Minibinder mutations against a putative transposase

The target is a putative transposase for an insertion element from Pseudomonadota.

Target sequence: MRDHDLLLEKRRKQPGVARRHEGRVAVGESNTRWCSDGFEFRCDDGAKLRVTFALDCCDREAISWVASPSGYSGDDVRDVMLEAVEKRFGQALPVTQIQWLSDNGSAYTAEQTRAFAREIGLIPLTTPVRSPQSNGMAESFVKTMKRDYIAHMPRPDRQTALRNLAIAFEHYNEEHPHSALKYRSPREFRRLAVTST

Starting binder: QSKEEIKREIAYLKVRLPELGVDAREAYSTWQKAERVFEEAGGKEDDLFWKVEKAFRKFRRANVLYQRTLLKLEVAEAKLQ

Predicted structure:
């Protein structure tokens, strides 16, 4: 049986932790800047799975992700871009182009990747404009996924891990509280933004 | 955007669209073949599973580029009305 009291206790954690001042432009609205990074983990059979993902820098949602055995390719990045645009805009394209922030990895900087990004409404940032906030956001996300989800899910092989990873991403988006969102989950924050009056 | 710029865009898109259509059809065929091989092998082989995933993802990207180029052409042609 689900334990709602346990969830409520988690959601009350940690208001007011001192944050380093980032000296950066705050992202105040969803779909203004997305950041992308990757991580890997091992299944029980020794096989590795590599994950590329995109986060919204305002609402913290993990908009899209792809997993593959070899990972971190230009194909993986372009798939994450496409899925993110489709998740947020369906068949339409964003009216205002969205900044795509990544490190200087070859998969992100390749002309094929940059050209694809522009075709679907993204502005790739080709300089190393990683801010303390962007570094911390992606780092915190990876730690949360590994500690709170992947460590506790069945992952005997890649195919099983893939299925459970999908469940983990959904739970993160729906339930994981963020101090930056006043302890709301990414999806709670987005729902409140739509319904504010 | 001048009328001449719109006409140049249309000419370019009309050349690109058939090329993207070929790419999407080829990627679709490759994906369908990979699906068949995977299912004929029992629908569980890990290497074949990931080949299907890769082929599907390639088809999906090719199809979006095709659909976006078609939309760009329709919009550009409407501007000349």
């Amino acid at each position: 049986m689900r334990d709602h009291d346990l969830l409520l206790e988690k959601r009350r954690k940690q208001p007011g932790v001192a944050r380093r001042h980032e000296g950066r432009v705050a992202v105040g609205e969803s779909n203004t800047r997305w950041c992308s990074d990757g991580f890997e983990f091992r299944c029980d059979d020794g096989a590795k799975l590599r994950v590329t993902f995109a986060l919204d820098c305002c609402d913290r949602e993990a908009i899209s992700w792809v997993a593959s055995p070899s990972g971190y390719s230009g194909d993986d990045v372009r798939d994450v871009m496409l899925e993110a645009v489709e998740k947020r805009f369906g068949q339409a394209l964003p009216v205002t182009q969205i900044q795509w922030l990544s490190d200087n990895g070859s998969a992100y900087t390749a002309e094929q990747t940059r050209a694809f990004a522009r075709e679907i409404g993204l502005i790739p940032l080709t300089t190393p404009v990683r801010s303390p906030q962007s570094n911390g956001m992606a780092e915190s996300f990876v730690k949360t996924m590994k500690r709170d989800y992947i460590a506790h899910m069945p992952r005997p092989d890649r195919q099983t891990a893939l299925r459970n990873l999908a469940i983990a991403f959904e739970h993160y988006n729906e339930e994981h509280p963020h101090s930056a969102l006043k302890y709301r989950s990414p999806r709670e924050f987005r729902r409140l933004a739509v319904t504010s009056t | 955007q001048s009328k001449e710029e719109i006409k140049r865009e249309i000419a370019y898109l009309k050349v690109r669209l058939p090329e993207l259509g070929v790419d999407a059809r080829e990627a679709y065929s490759t994906w369908q073949k990979a699906e068949r091989v995977f299912e004929e092998a029992g629908g569980k082989e890990d290497d074949l599973f990931w080949k299907v995933e890769k082929a599907f993802r390639k088809f999906r990207r090719a199809n979006v580029l095709y659909q976006r180029t078609l939309l760009k052409l329709e919009v550009a042609e409407a501007k000349l009305q």

All structures and binding effects here are model predictions, not experimental findings.

The first mutant, D46W/V64M, has greatly reduced predicted binding. On the binder's second helix, Trp46 trades a salt bridge to target Arg158 for packing against Arg158 and Gln159, and Met64 reaches beyond target Leu82 to Glu86. Binder Phe49 loses its contacts and Trp50 leaves Arg158, so the added bulk may unseat them.

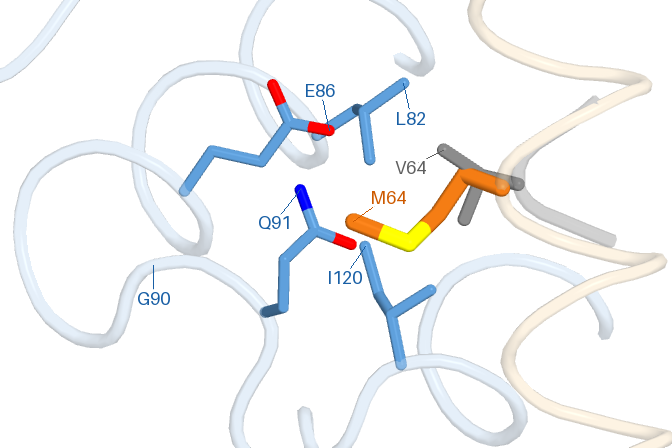
V64M near target Leu82 and Glu86, with the old side chain gray, the new one orange and target residues blue. Dashes in these pictures mark polar contacts in a single prediction; a bond that most other predictions lack is treated as absent in the text.

F49H/W50H sharply reduces predicted binding. Binder Phe49 lay against target Gln159 and Leu162, and Trp50 against Leu49, Ser68, Pro69, Arg158 and Leu162. Neither histidine holds a steady contact, suggesting that these more polar rings suit the largely hydrophobic patch poorly.

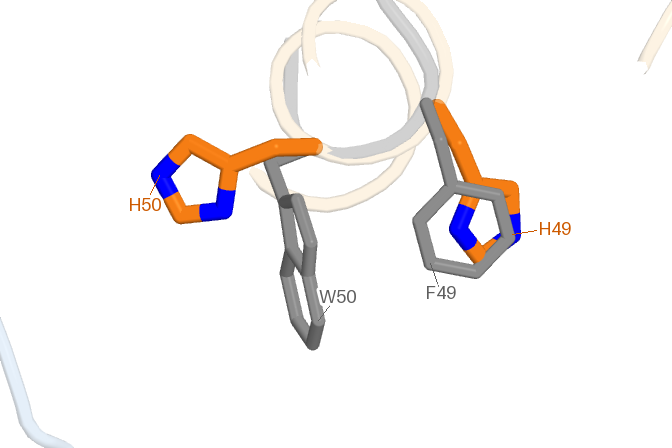
F49H/W50H, with the old binder overlaid on the new pose.

With D46N/R60E, predicted binding is much reduced. Binder Asp46 paired with target Arg158, and Arg60 with Glu83 and Glu86. The mutant cannot be placed reliably, plausibly because one charge is erased and the other now repels its partners.

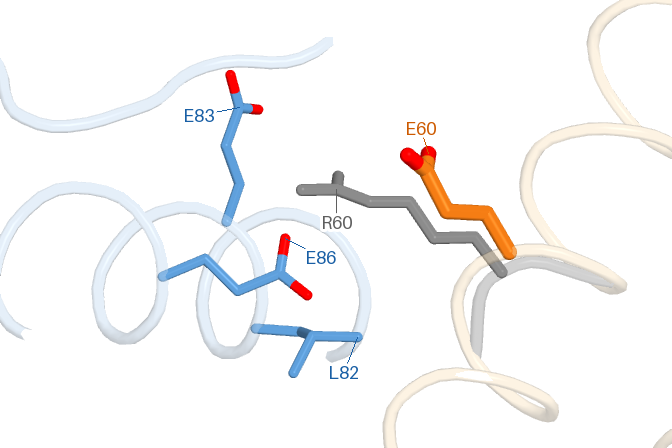
R60E with target Leu82, Glu83 and Glu86.

Predicted binding is reduced for W50Y/L65W. Binder Tyr50 keeps target Ser68, Pro69 and Arg158 but misses Leu49 and Leu162, while Trp65 adds Ala115 to the leucine's partners, Phe116 and Glu119. The lost hydrophobic coverage may outweigh that gain.

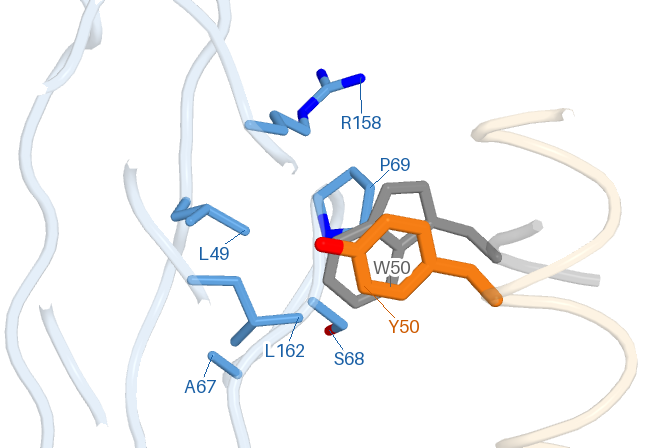
W50Y with target Leu49, Pro69, Arg158 and Leu162.

W50L/R61T brings a large reduction in predicted binding, and no dependable pose emerges. Besides Trp50's broad ring, the binder gives up Arg61, which bridged to target Asp75 and Asp79 and lay along Arg78, Leu82 and Phe116. The shorter replacements probably cannot span these surfaces.

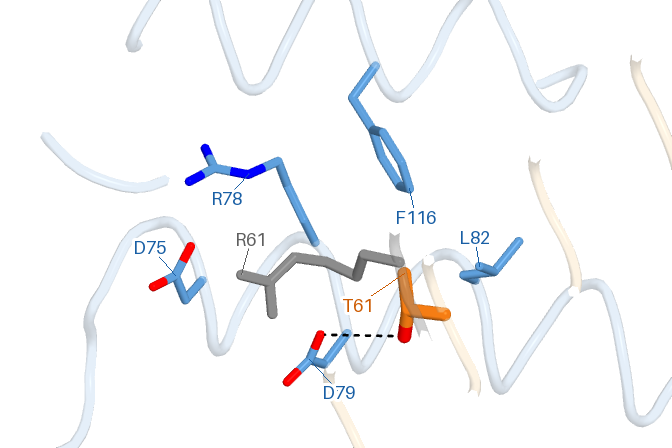
R61T with target Asp75, Arg78, Asp79 and Phe116.

V64A improves predicted binding. Binder Ala64 rests on target Leu82 just as valine did, so that contact does not explain the gain. Alanine's small size or greater helix propensity may help. This mutant becomes the running best.

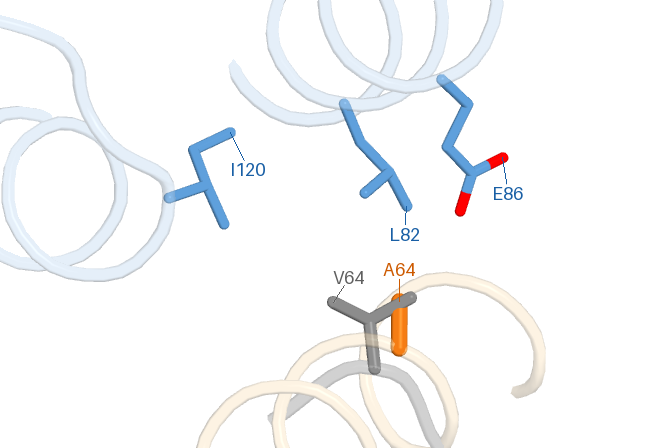
V64A with target Leu82, Glu86 and Ile120.

E45A leaves predicted binding essentially unchanged. This binder loop position only grazes target Gln159 with either side chain, and the mutation is not kept.

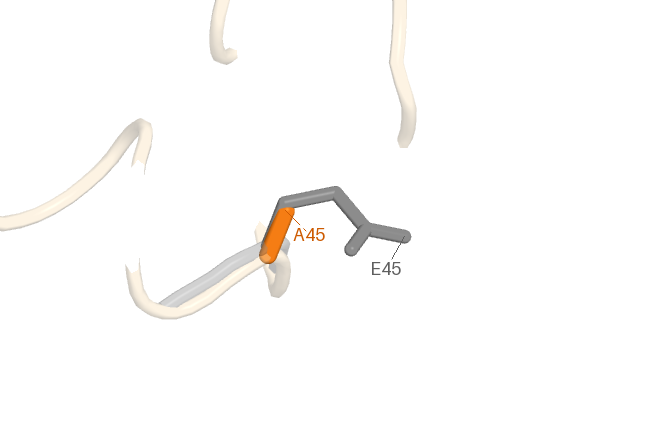
E45A, with no target residue close enough to draw.

For R57D/L65I, predicted binding is greatly reduced. Binder Arg57 lay on target Val66 and formed salt bridges with Asp76 and Asp79, whereas Asp57 puts a negative charge beside Asp79. Ile65 retains target Phe116 and Glu119, making the charge reversal the likelier cause.

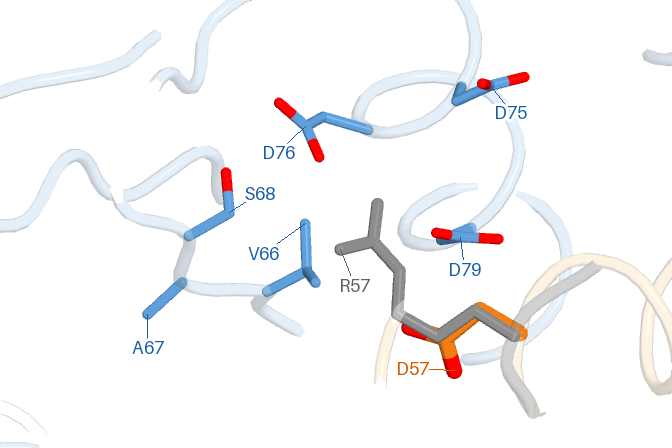
R57D with target Val66, Asp76 and Asp79.

L65V/R68E reduces predicted binding. Binder Val65 keeps target Phe116 but loses Glu119. Binder Arg68 hydrogen-bonded to the backbone of target Gly90 and Ala92 and touched Gln91, Leu93 and Ile120. Glu68 retains only Leu93 and sits near the like-charged Glu119. Either mutation could be responsible.

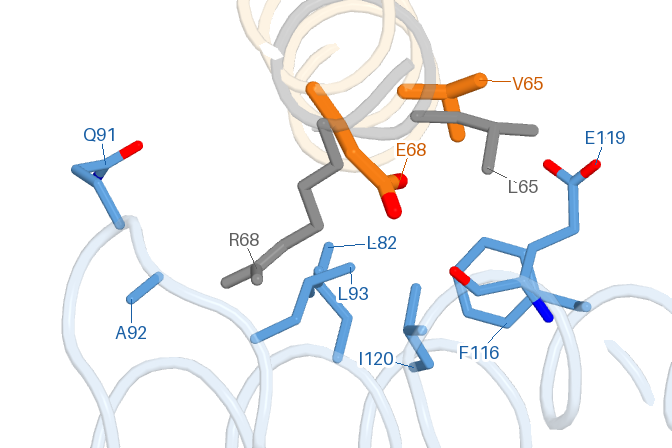
L65V/R68E with target Ala92, Leu93, Phe116 and Glu119.

Predicted binding is also reduced with D46E/R61M. Binder Glu46 still pairs with target Arg158, though nearby Lys44 and Phe49 lose their contacts. Met61 covers much the same surface as arginine but cannot form salt bridges to target Asp75 and Asp79. Binder Lys58 and Arg60 take up those acids, apparently without compensating fully.

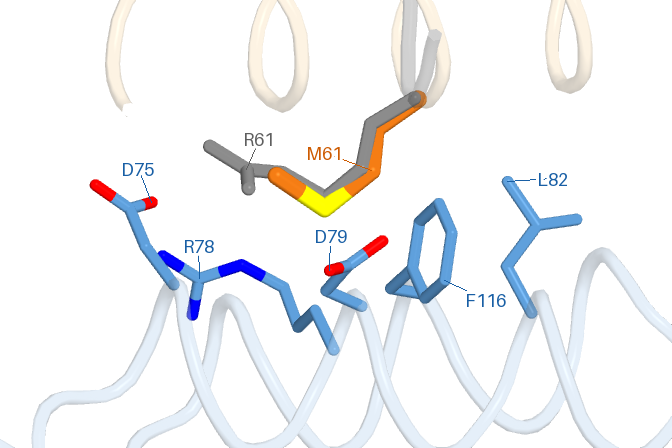
R61M with target Asp75, Asp79, Leu82 and Phe116.

R61A on its own reduces predicted binding. Binder Ala61 merely brushes target Asp79 and Leu82, and although Lys58 picks up Asp75, Arg60 lets go of Glu83 and Leu65 of Phe116. Arginine's length and charge both seem useful here.

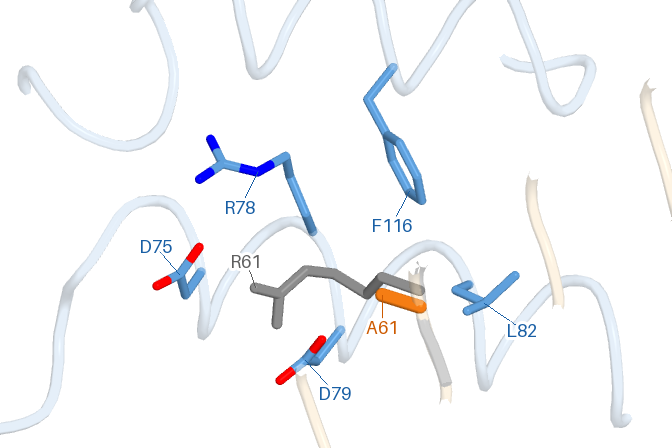
R61A with target Asp75, Asp79 and Leu82.

The R57N/L65T mutant has reduced predicted binding. Binder Asn57 touches target Asp79 but loses Val66 and the salt bridges. Thr65 exchanges leucine's packing for a hydrogen bond to target Glu119, which seems too little to cover the losses.

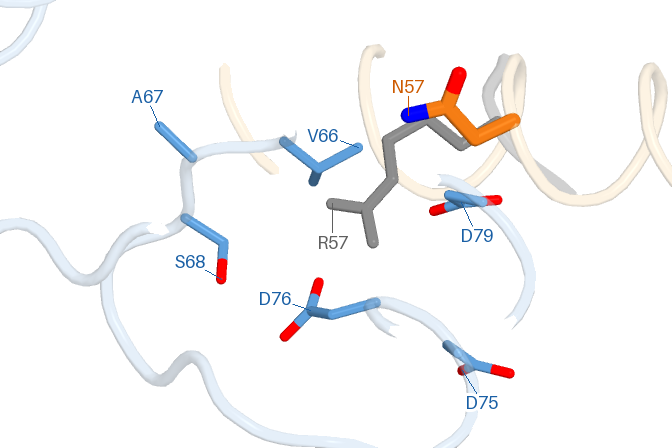
R57N with target Val66, Asp76 and Asp79.

R57E alone produces a large reduction in predicted binding. Binder Glu57 faces the like charge of target Asp79 and the binder shifts, losing the Lys44 hydrogen bond to target Gln159 and the Arg60 bridge to Glu83. As with Asp57, repulsion from this acidic patch is the probable reason.

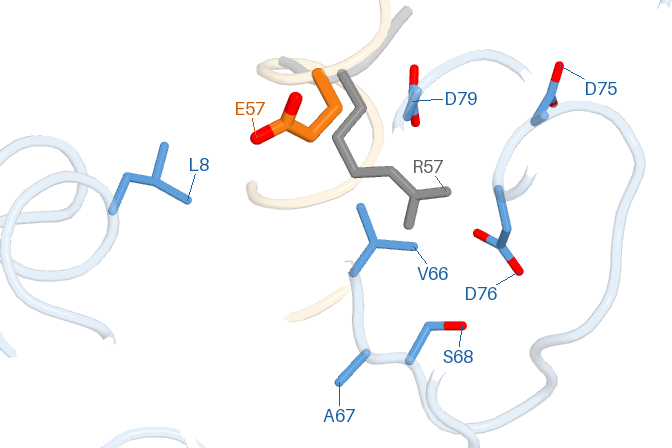
R57E with target Asp75, Asp76 and Asp79.

With D23N/R68Y, predicted binding is improved. Position 23, on the binder's first helix, has no steady target contact before or after. Binder Tyr68 keeps the hydrogen bond to the target Gly90 backbone and the packing on Leu93 and Ile120, but drops Gln91 and Ala92, while Arg60 loses Glu83. A ring may suit those hydrophobic neighbors better, though neither mutation is tested alone. Both join V64A in the running best.

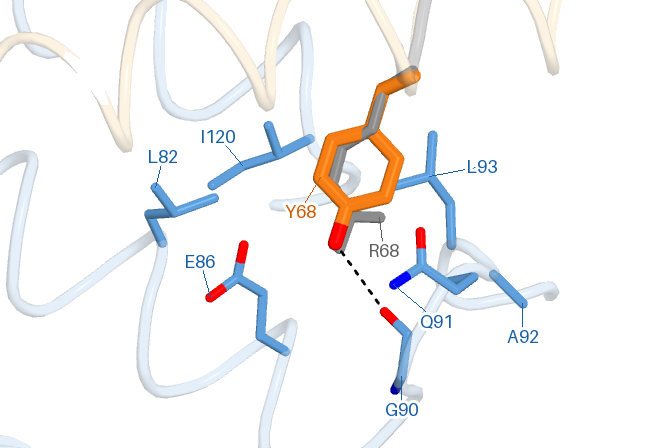
R68Y with target Gly90, Leu93 and Ile120.

Predicted binding stays about the same for G21A/E45D, which is not carried forward. Binder position 21 makes no lasting target contact either way, and Asp45 only skims target Gln159, as glutamate did.

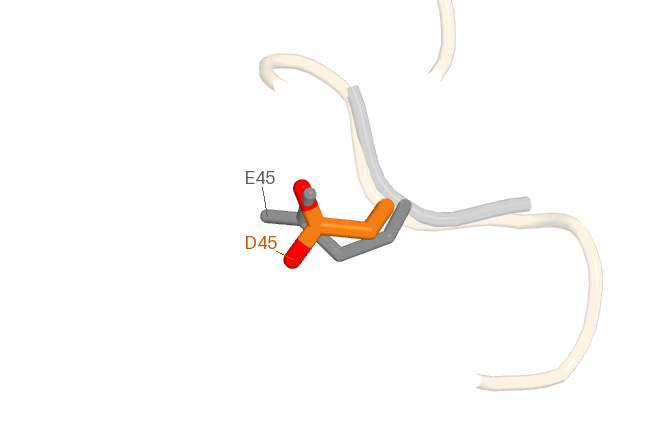
E45D, with no target residue near enough to show.

A64F/L71K reduces predicted binding. Binder Phe64 spreads from target Leu82 onto Glu86, Gln91 and Leu93, but Tyr68 loses its hydrogen bond to Gly90, perhaps through crowding. Lys71 also gives up leucine's faint contact with the target's Gln91–Leu93 loop.

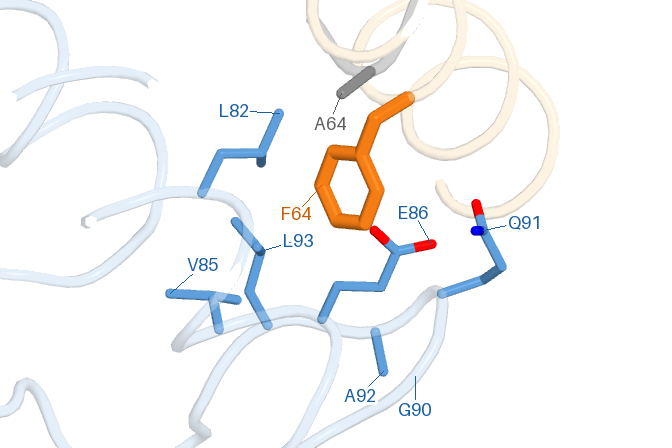
A64F with target Leu82, Glu86, Gln91 and Leu93.

R61A, now in the Tyr68 background, again reduces predicted binding. The alanine hardly reaches target Asp79 and Leu82. Binder Lys58 pairs with target Asp75 and Tyr68 gains Leu82, but these apparently cannot replace arginine's salt bridges and packing.

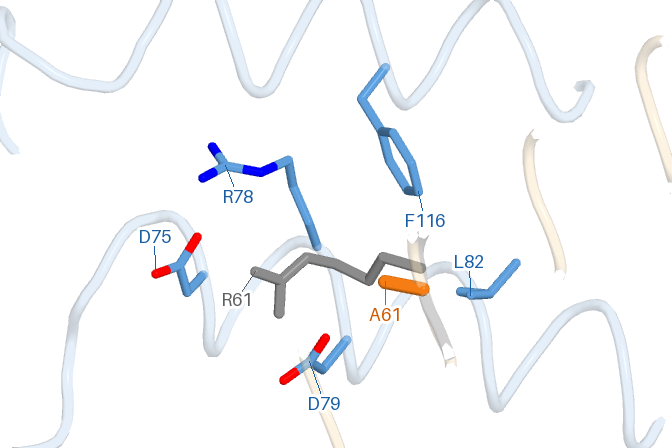
R61A with target Asp75, Arg78, Asp79 and Leu82.

Under F56R/E77Q, predicted binding is virtually unchanged. Both positions lie on the binder's second helix without steady target contact, before or after, and neither mutation is kept.

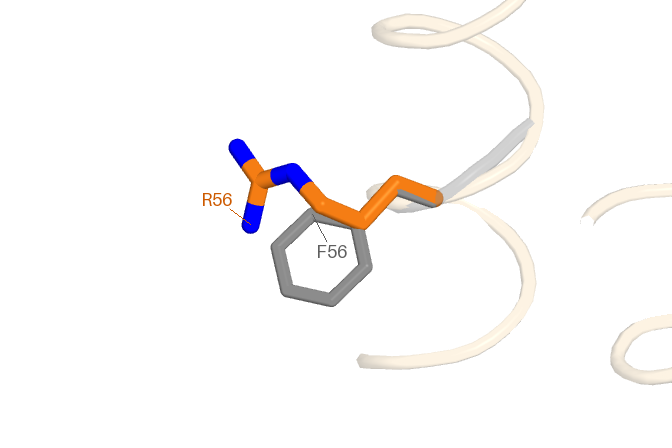
F56R, with no target residue close enough to draw.

The best design overall is D23N/V64A/R68Y, with a confidently modelled interface and greatly improved predicted binding over the start.

Final binder: QSKEEIKREIAYLKVRLPELGVNAREAYSTWQKAERVFEEAGGKEDDLFWKVEKAFRKFRRANALYQYTLLKLEVAEAKLQ

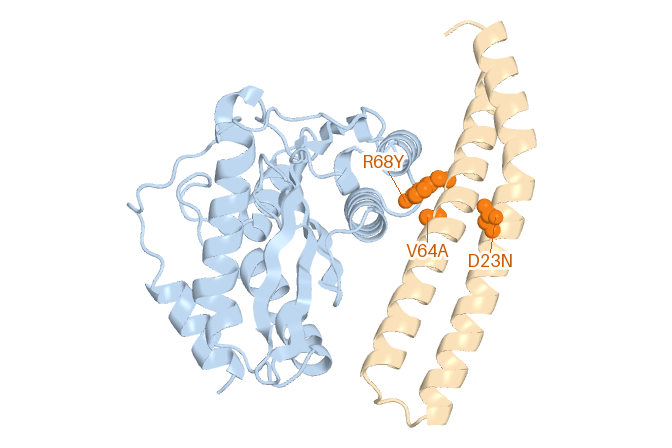
The final complex, with the target pale blue, the binder pale orange and side chains that differ from the start as orange spheres.

The predictions favor a binder that lays one helix across the target's hydrophobic and acidic patches. At one end, they favor Phe49 and Trp50 over the surface around target Leu49, Pro69 and Leu162, with Asp46 paired to target Arg158. Smaller or more polar replacements for the rings fare worse, though always in double mutants.

In the middle, the target's acids favor long, positive side chains. Binder Arg61 bridges to Asp75 and Asp79, Arg60 pairs with Glu86, and Arg57 lies on Val66 and Asp79, though its earlier salt bridges are absent from the final model. Single mutants support arginine at 57 and 61 most directly.

Farther along, the predictions favor a small Ala64 against target Leu82, Leu65 on Phe116 and Glu119, and probably Tyr68 against Leu93 and Ile120, hydrogen-bonded to the Gly90 backbone. Binder Arg16 and Lys72 add contacts to target Glu119 but are untested, and the mutations tried at binder positions 21, 45, 56 and 77 make little difference. The predictions argue against an acid at 57 and truncation of Arg61 and, less directly, against acids at 60 or 68 and bulk at 64.